# Side-chain swaps in a minibinder for a carboxymuconolactone decarboxylase-like protein

The target is a carboxymuconolactone decarboxylase-like domain-containing protein from Actinomycetes, possibly just one domain of it. The binding site spans several helices and the loops near both ends of the chain.

Target sequence: MTQTPVRADAGAPGSTGSTGERRVFVDKQSPEAYAALRATAEAVRGVAEAAGLDRILVELVNIRVSQLNACAYCLNAHTRAALRGGETTQRLGVLPAWRDTELFSPRERAALALAEATTHPADAGAQSTAYAEARGVLSDDEISAVIWVAISINAFNRVSVLSKHPVRGAPRA

The binder is a helical miniprotein of 83 residues.

Starting sequence: QTRAEREAEKKLFWAAFDEAYDGILEFYNYTANDEDKTFLLKLIDELFDIQDQFNWTDNADLARLRRRIARTHQRFLRLAASR

Co-folded model of the target and the binder:
């Protein structure tokens, strides 16, 4: 699903060099744990598909969680995936302010609220609000699937942020 | 195809993907040639498209996707050998 395994930059052998600041690439350092995380993401993809969550909605959750966790690598990967799946730059550009626009459907808004509550699990008020917004809009299977997608991307965000996985692209000319 | 065989194919898919991706990124970090950088970014985009098909195609043909990875990887290896 949208929790595709995203590899650390293999071209960062300098992360073990004698100069500059080091970062452990935890996915490379602990490859069996990372493989298990990839397997979990695949199971989550199955749950989302069985619940009937479409690609656009799942990628909105992935991107919103990645915004909240400031994961540049995951933002790059999932923004590319969302655009290939038919998402628009307008919706992605306003996504951080989704509550203040009407560009997101009731189902998308419920999913976004659940994703934010999942990312900040100590905020009981956010949990109550998210479930209230989901009432009558998402089934129990859909609620569970959205939460699992959010759990999965949160884990990948942490792998990438703590490893400082790079983002590559053409420089601005 | 059995569940065990399908899982083995998924492991092979990720191994091939990771090998190609890691090699391309490593070379990208070392090269100063702008034309090579542009070419390598196209190869990275191809790998993301393959990953996208793995994620979003029901019952994806993993052997076919692995062959696509191999072709992308081989194009990188030809560039690297020419430098």
């Amino acid at each position: 699903m949208t929790q595709t395994p995203v590899r650390a930059d293999a071209g960062a052998p300098g992360s073990t060099g004698s100069t500059g600041e080091r970062r452990v690439f935890v996915d490379k350092q602990s490859p069996e744990a990372y493989a298990a995380l990839r397997a979990t993401a695949e199971a989550v993809r199955g749950v989302a598909e069985a619940a009937g969550l479409d690609r656009i909605l799942v990628e909105l959750v992935n991107i919103r969680v990645s915004q909240l966790n400031a994961c540049a690598y995951c933002l790059n990967a999932h923004t590319r995936a969302a655009l290939r799946g038919g998402e628009t730059t307008q919706r992605l550009g306003v996504l951080p302010a989704w509550r203040d626009t009407e560009l997101f459907s009731p189902r998308e808004r419920a999913a976004l609220a659940l994703a934010e509550a999942t990312t900040h699990p100590a905020d009981a008020g956010a949990q109550s609000t998210a479930y209230a917004e989901a009432r009558g809009v998402l089934s129990d299977d859909e609620i569970s699937a959205v939460i699992w997608v959010a759990i999965s991307i949160n884990a990948f965000n942490r792998v990438s942020v703590l490893s400082k996985h790079p983002v590559r692209g053409a420089p601005r000319a | 195809q059995t569940r065990a065989e399908r899982e083995a194919e998924k492991k092979l898919f990720w191994a091939a993907f990771d090998e190609a991706y890691d090699g391309i990124l490593e070379f990208y970090n070392y090269t100063a040639n702008d034309e090579d950088k542009t070419f390598l970014l196209k190869l990275i985009d191809e790998l993301f498209d393959i990953q996208d098909q793995f994620n979003w195609t029901d019952n994806a043909d993993l052997a076919r996707l692995r062959r696509r990875i191999a072709r992308t990887h081989q194009r990188f290896l030809r560039l690297a050998a020419s430098r």

All structures and effects here come from comparing computer predictions, and none is measured. Each trial makes one swap in the parent sequence, the best design up to that point.

## Trial 1: L to D at position 25

Predicted affinity for the target rises sharply with L to D at position 25. On binder helix 1, leucine only grazes the target's R168. Aspartate forms a salt bridge and a backbone hydrogen bond with it, and in the shifted pose binder I44 rests against it too. Pairing that positive charge likely drives the gain. D25 joins the parent sequence.

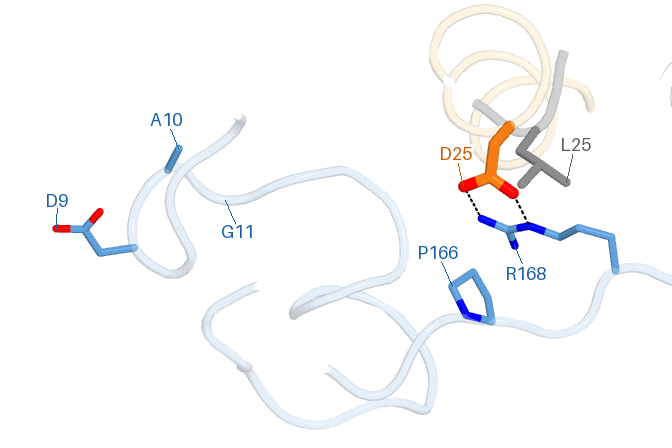
L to D at position 25, with the old side chain gray, the new one orange, and target residues, including P166 and R168, blue. Here and below, any dashes link polar atoms that lie close in one sampled model; the text goes by what most predictions agree on, which may be fewer bonds.

## Trial 2: L to V at position 41

Following L to V at position 41, the modelled complex is more stable. Both side chains, on helix 2, lie against target R168 and G169. The pose shifts, however, bringing binder D34 and K37 against target P171, and binder T38 against target A170. The smaller valine may let the helix settle along this loop, and it is kept.

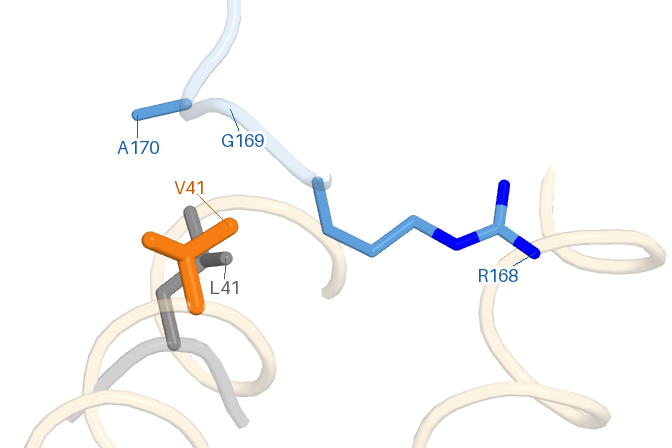
L to V at position 41, beside target R168, G169 and A170.

## Trial 3: D to Y at position 18

The mutant with D to Y at position 18 shows greatly diminished predicted binding. Aspartate on helix 1 forms a salt bridge with target R38, whereas tyrosine merely leans on it. As the pose moves, binder W14 also loses R38. A new hydrogen bond from binder Y21 to target Y73 apparently cannot compensate, so D18 stays.

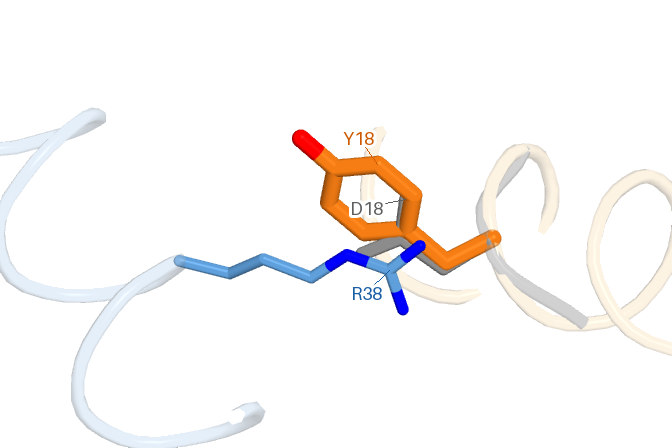
D to Y at position 18 near target R38, with the old binder laid onto the new pose.

## Trial 4: F to Y at position 54

Next is F to Y at position 54, and the result is a looser predicted binder than the parent sequence. Phenylalanine on helix 2 brushes target R45, while tyrosine hydrogen-bonds to target E42. The pose shifts, and binder D25 and N29 lose their hydrogen bonds to target R168. A local bond may thus come at a distant cost. The swap is dropped.

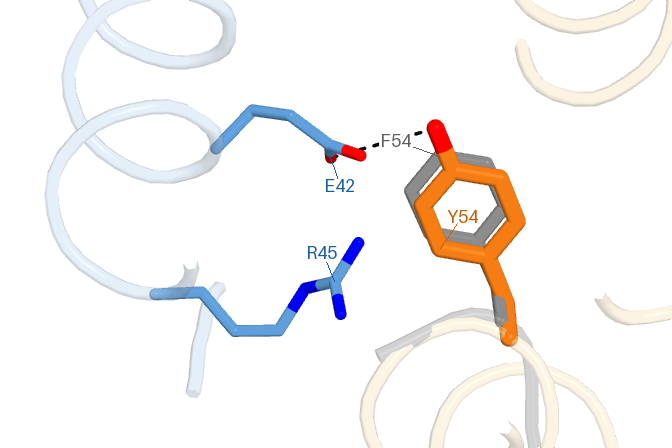
F to Y at position 54, with target E42 and R45.

## Trial 5: E to S at position 26

The computed verdict on E to S at position 26 is essentially no change in binding. This helix 1 glutamate has no consistent partner, and serine only skims target R7, so little seems to be at stake despite a shifted pose. The parent sequence keeps E26.

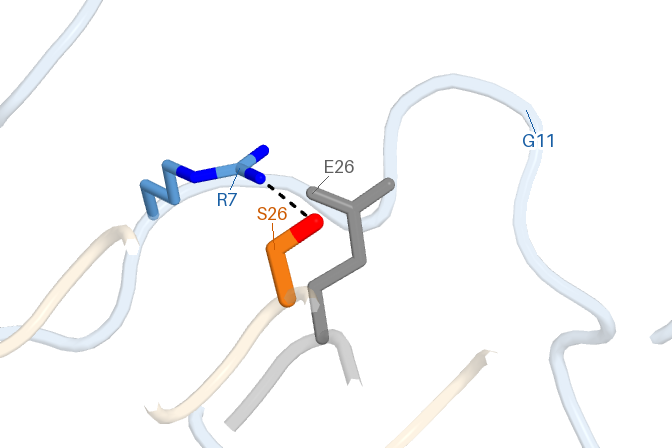
E to S at position 26, with target R7 and G11.

## Trial 6: D to W at position 18

Predicted affinity falls steeply with D to W at position 18. Tryptophan lies against target P5 and R38, but the salt bridge is gone and the binder takes a different pose. As with tyrosine, lost charge, added bulk or both could be responsible. D18 remains.

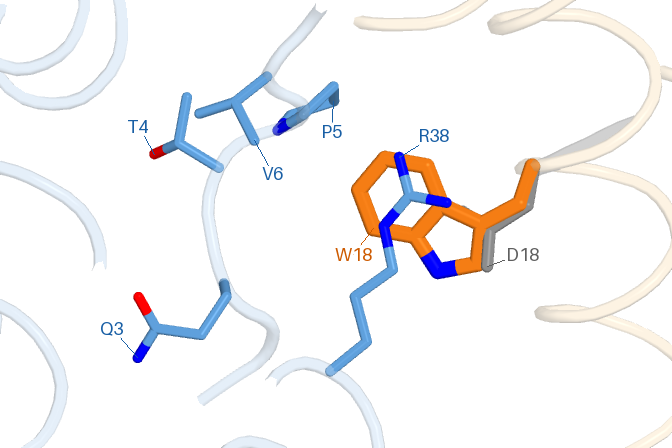
D to W at position 18 near target P5 and R38, with the old binder overlaid on the new pose.

## Trial 7: E to R at position 26

After E to R at position 26, the complex is predicted to be about equally stable. Unlike the unpartnered glutamate, arginine reaches target A10, while the shifted pose costs binder D25 and N29 their hydrogen bonds to target R168. Those same bonds vanish in trial 4, so their loss alone may not explain that result. Arginine is not carried forward.

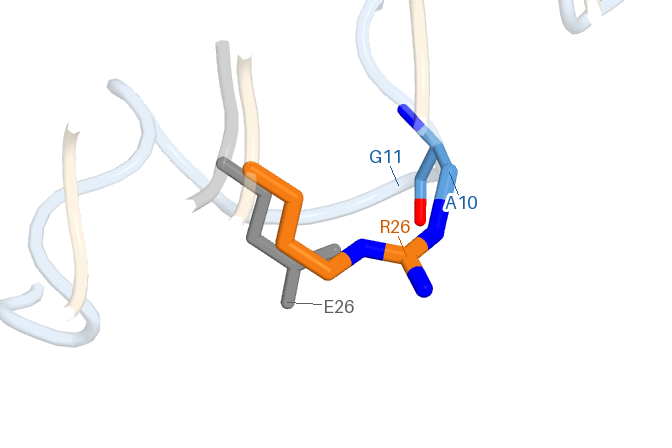
E to R at position 26, beside target A10 and G11.

## Trial 8: Q to D at position 53

Modelled binding is enhanced by Q to D at position 53. Glutamine on helix 2 makes no lasting contact, but aspartate forms a salt bridge with target R84, the likeliest source of the gain. The pose also adjusts: binder Y30 meets target P13 and binder D52 meets target A81, although binder T38 leaves target A170 and binder R68 nears the like-charged R84. D53 enters the parent sequence.

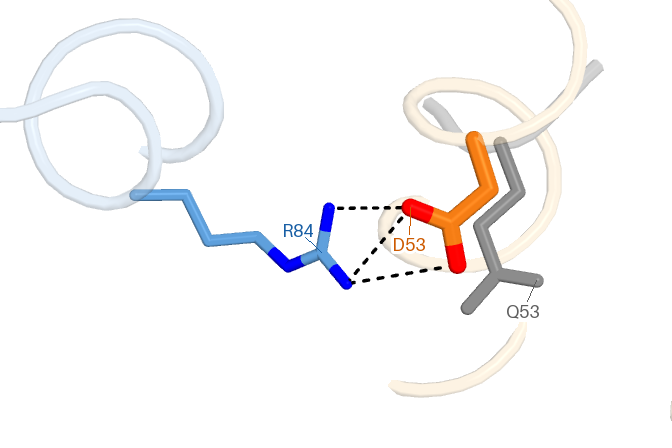
Q to D at position 53, with target R84.

## Trial 9: F to H at position 17

With F to H at position 17, the binder is expected to hold about as tightly as the parent sequence. Phenylalanine on helix 1 grazes target P5, and histidine grazes target R38. Trading one faint contact for another seems to matter little, and F17 stays.

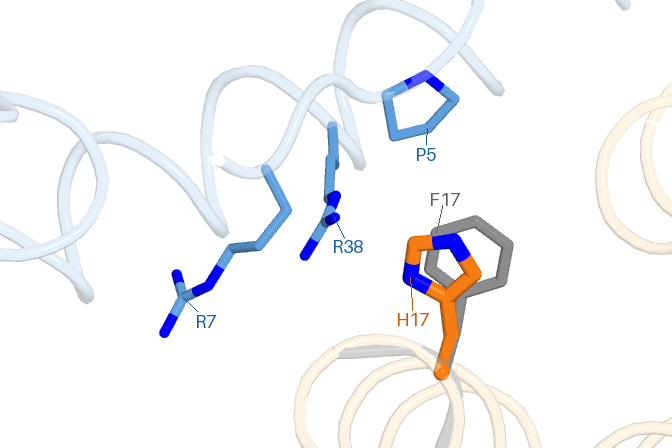
F to H at position 17, with target P5, R7 and R38.

## Trial 10: F to K at position 54

The prediction for F to K at position 54 is a large loss of binding. Phenylalanine lightly touches target E42 and R45, but the lysine variant cannot be placed reliably, leaving no new contacts to interpret. Since tyrosine also fares worse, a wholly nonpolar ring may help support this end of helix 2. F54 is retained.

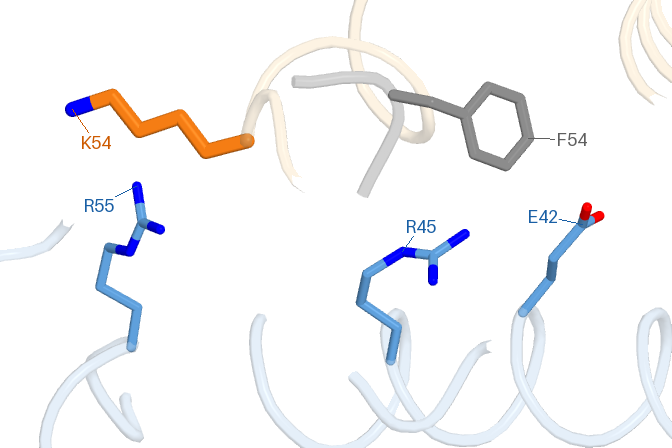
F to K at position 54 near target E42, R45 and R55, with the variant laid onto the earlier design's pose.

## Trial 11: F to V at position 17

Predicted affinity is roughly maintained with F to V at position 17. Valine gives up the faint contact with target P5, and binder E7 no longer sits near the like-charged target E42. The aromatic ring appears dispensable, but the parent sequence is unchanged.

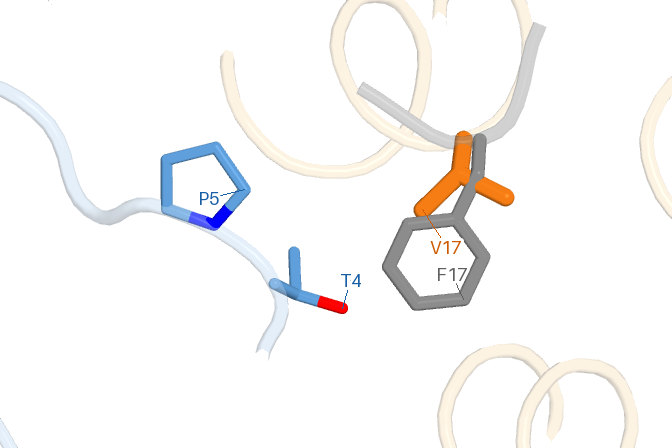
F to V at position 17, with target T4 and P5.

## Trial 12: E to W at position 26

Following E to W at position 26, the modelled complex is about as stable as before. In the current parent sequence, glutamate lies near another acid, target D9. Tryptophan removes that pairing and brushes target A10. In the shifted pose, binder T38 regains target A170 while binder Y30 loses target P13, perhaps an even trade. E26 stays.

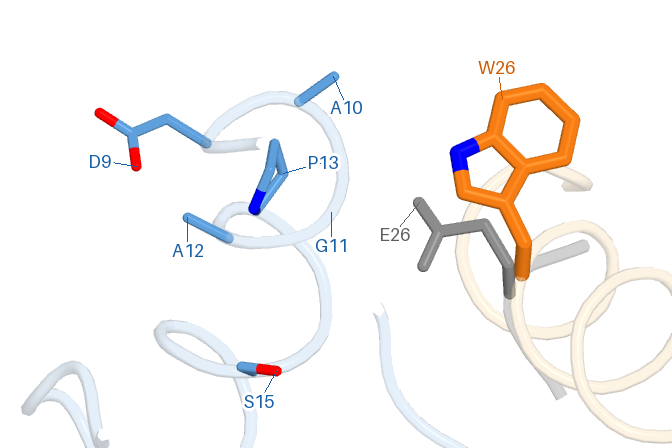
E to W at position 26, with target D9, A10 and P13.

## Trial 13: F to E at position 17

The mutant with F to E at position 17 has much weaker predicted binding. Glutamate loses the light touch on target P5 and finds no regular partner. Binder Y30, V41 and F48 also lose contact with target P13, R168 and A77, respectively. Because histidine and valine are tolerated, negative charge is the suspect, though the local contacts do not show why. The swap is discarded.

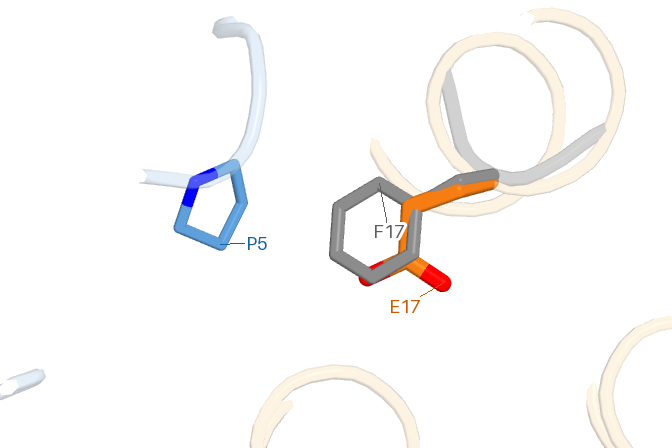
F to E at position 17, beside target P5.

## Trial 14: D to V at position 25

Here the swap is D to V at position 25, giving a far looser predicted binder than the parent sequence. Valine still touches target R168, but without the salt bridge or backbone hydrogen bond, and packing elsewhere rearranges as the pose shifts. Both leucine and valine trail aspartate, suggesting that nonpolar contact cannot replace the charge pair. D25 is kept.

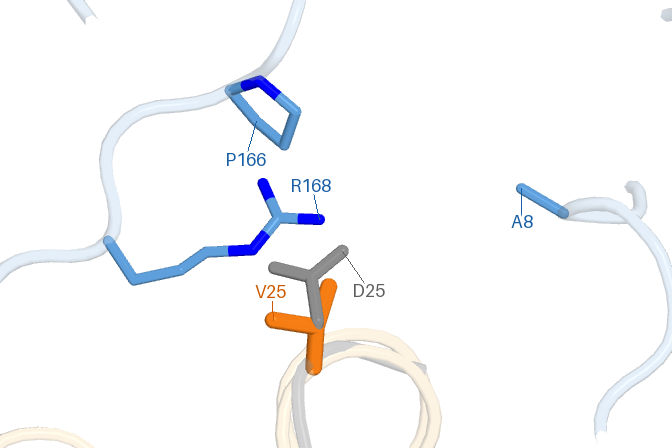
D to V at position 25, with target A8, P166 and R168.

## Trial 15: F to W at position 17

The computed call for F to W at position 17 is no real change in binding. Tryptophan skims target R38 and Y73 instead of P5. Binder T38 gains target A170, while binder Y30 and F48 lose their packing with target P13 and R80, respectively. Size seems to matter little here, and F17 remains.

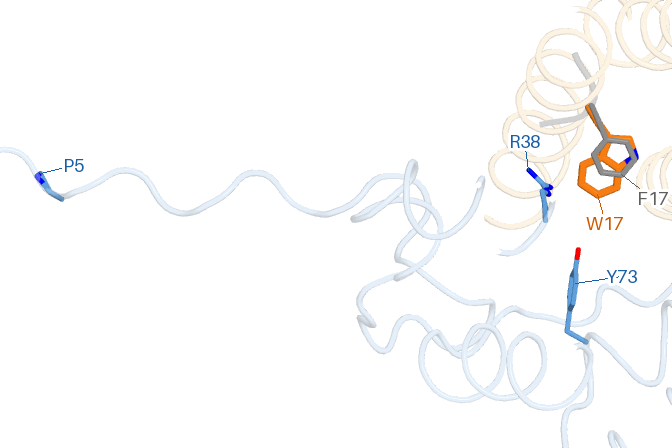
F to W at position 17, with target P5, R38 and Y73.

## What this target wants from a binder

The best design comes from trial 8 and combines L to D at position 25, L to V at position 41 and Q to D at position 53. It ranks far above the start in predicted binding, with a confidently modelled interface.

Final sequence: QTRAEREAEKKLFWAAFDEAYDGIDEFYNYTANDEDKTFLVKLIDELFDIQDDFNWTDNADLARLRRRIARTHQRFLRLAASR

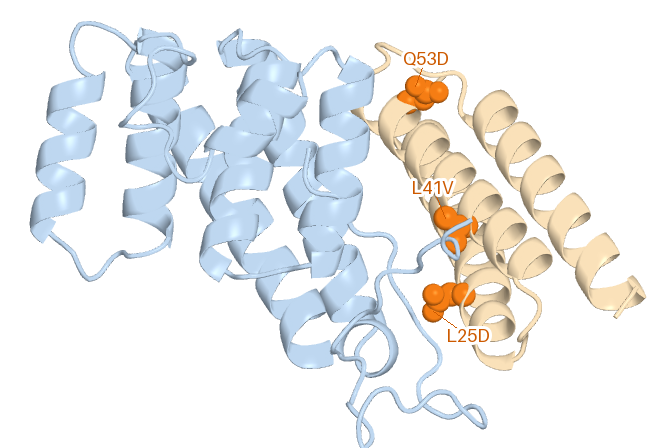
The final complex, with the target pale blue, the binder pale orange and side chains that differ from the start as orange spheres.

The predictions favor acids placed against the target's arginines: binder D18 at R38, D25 at R168 and D53 at R84. Binder D45, D49 and D52 add salt bridges across target R55, R80 and R84, while binder W14, Y28, F48 and W56 supply aromatic packing, though none of these is varied here.

Among the binder's nonpolar positions, the predictions prefer valine to leucine at 41, and phenylalanine to tyrosine or lysine at 54. Position 26 accepts every replacement tried, and position 17 accepts uncharged side chains of several sizes. The swaps to avoid are bulky aromatics at 18, nonpolar residues at 25 and glutamate at 17. Even on this arginine-rich surface, an added acid appears to help only where it has a partner.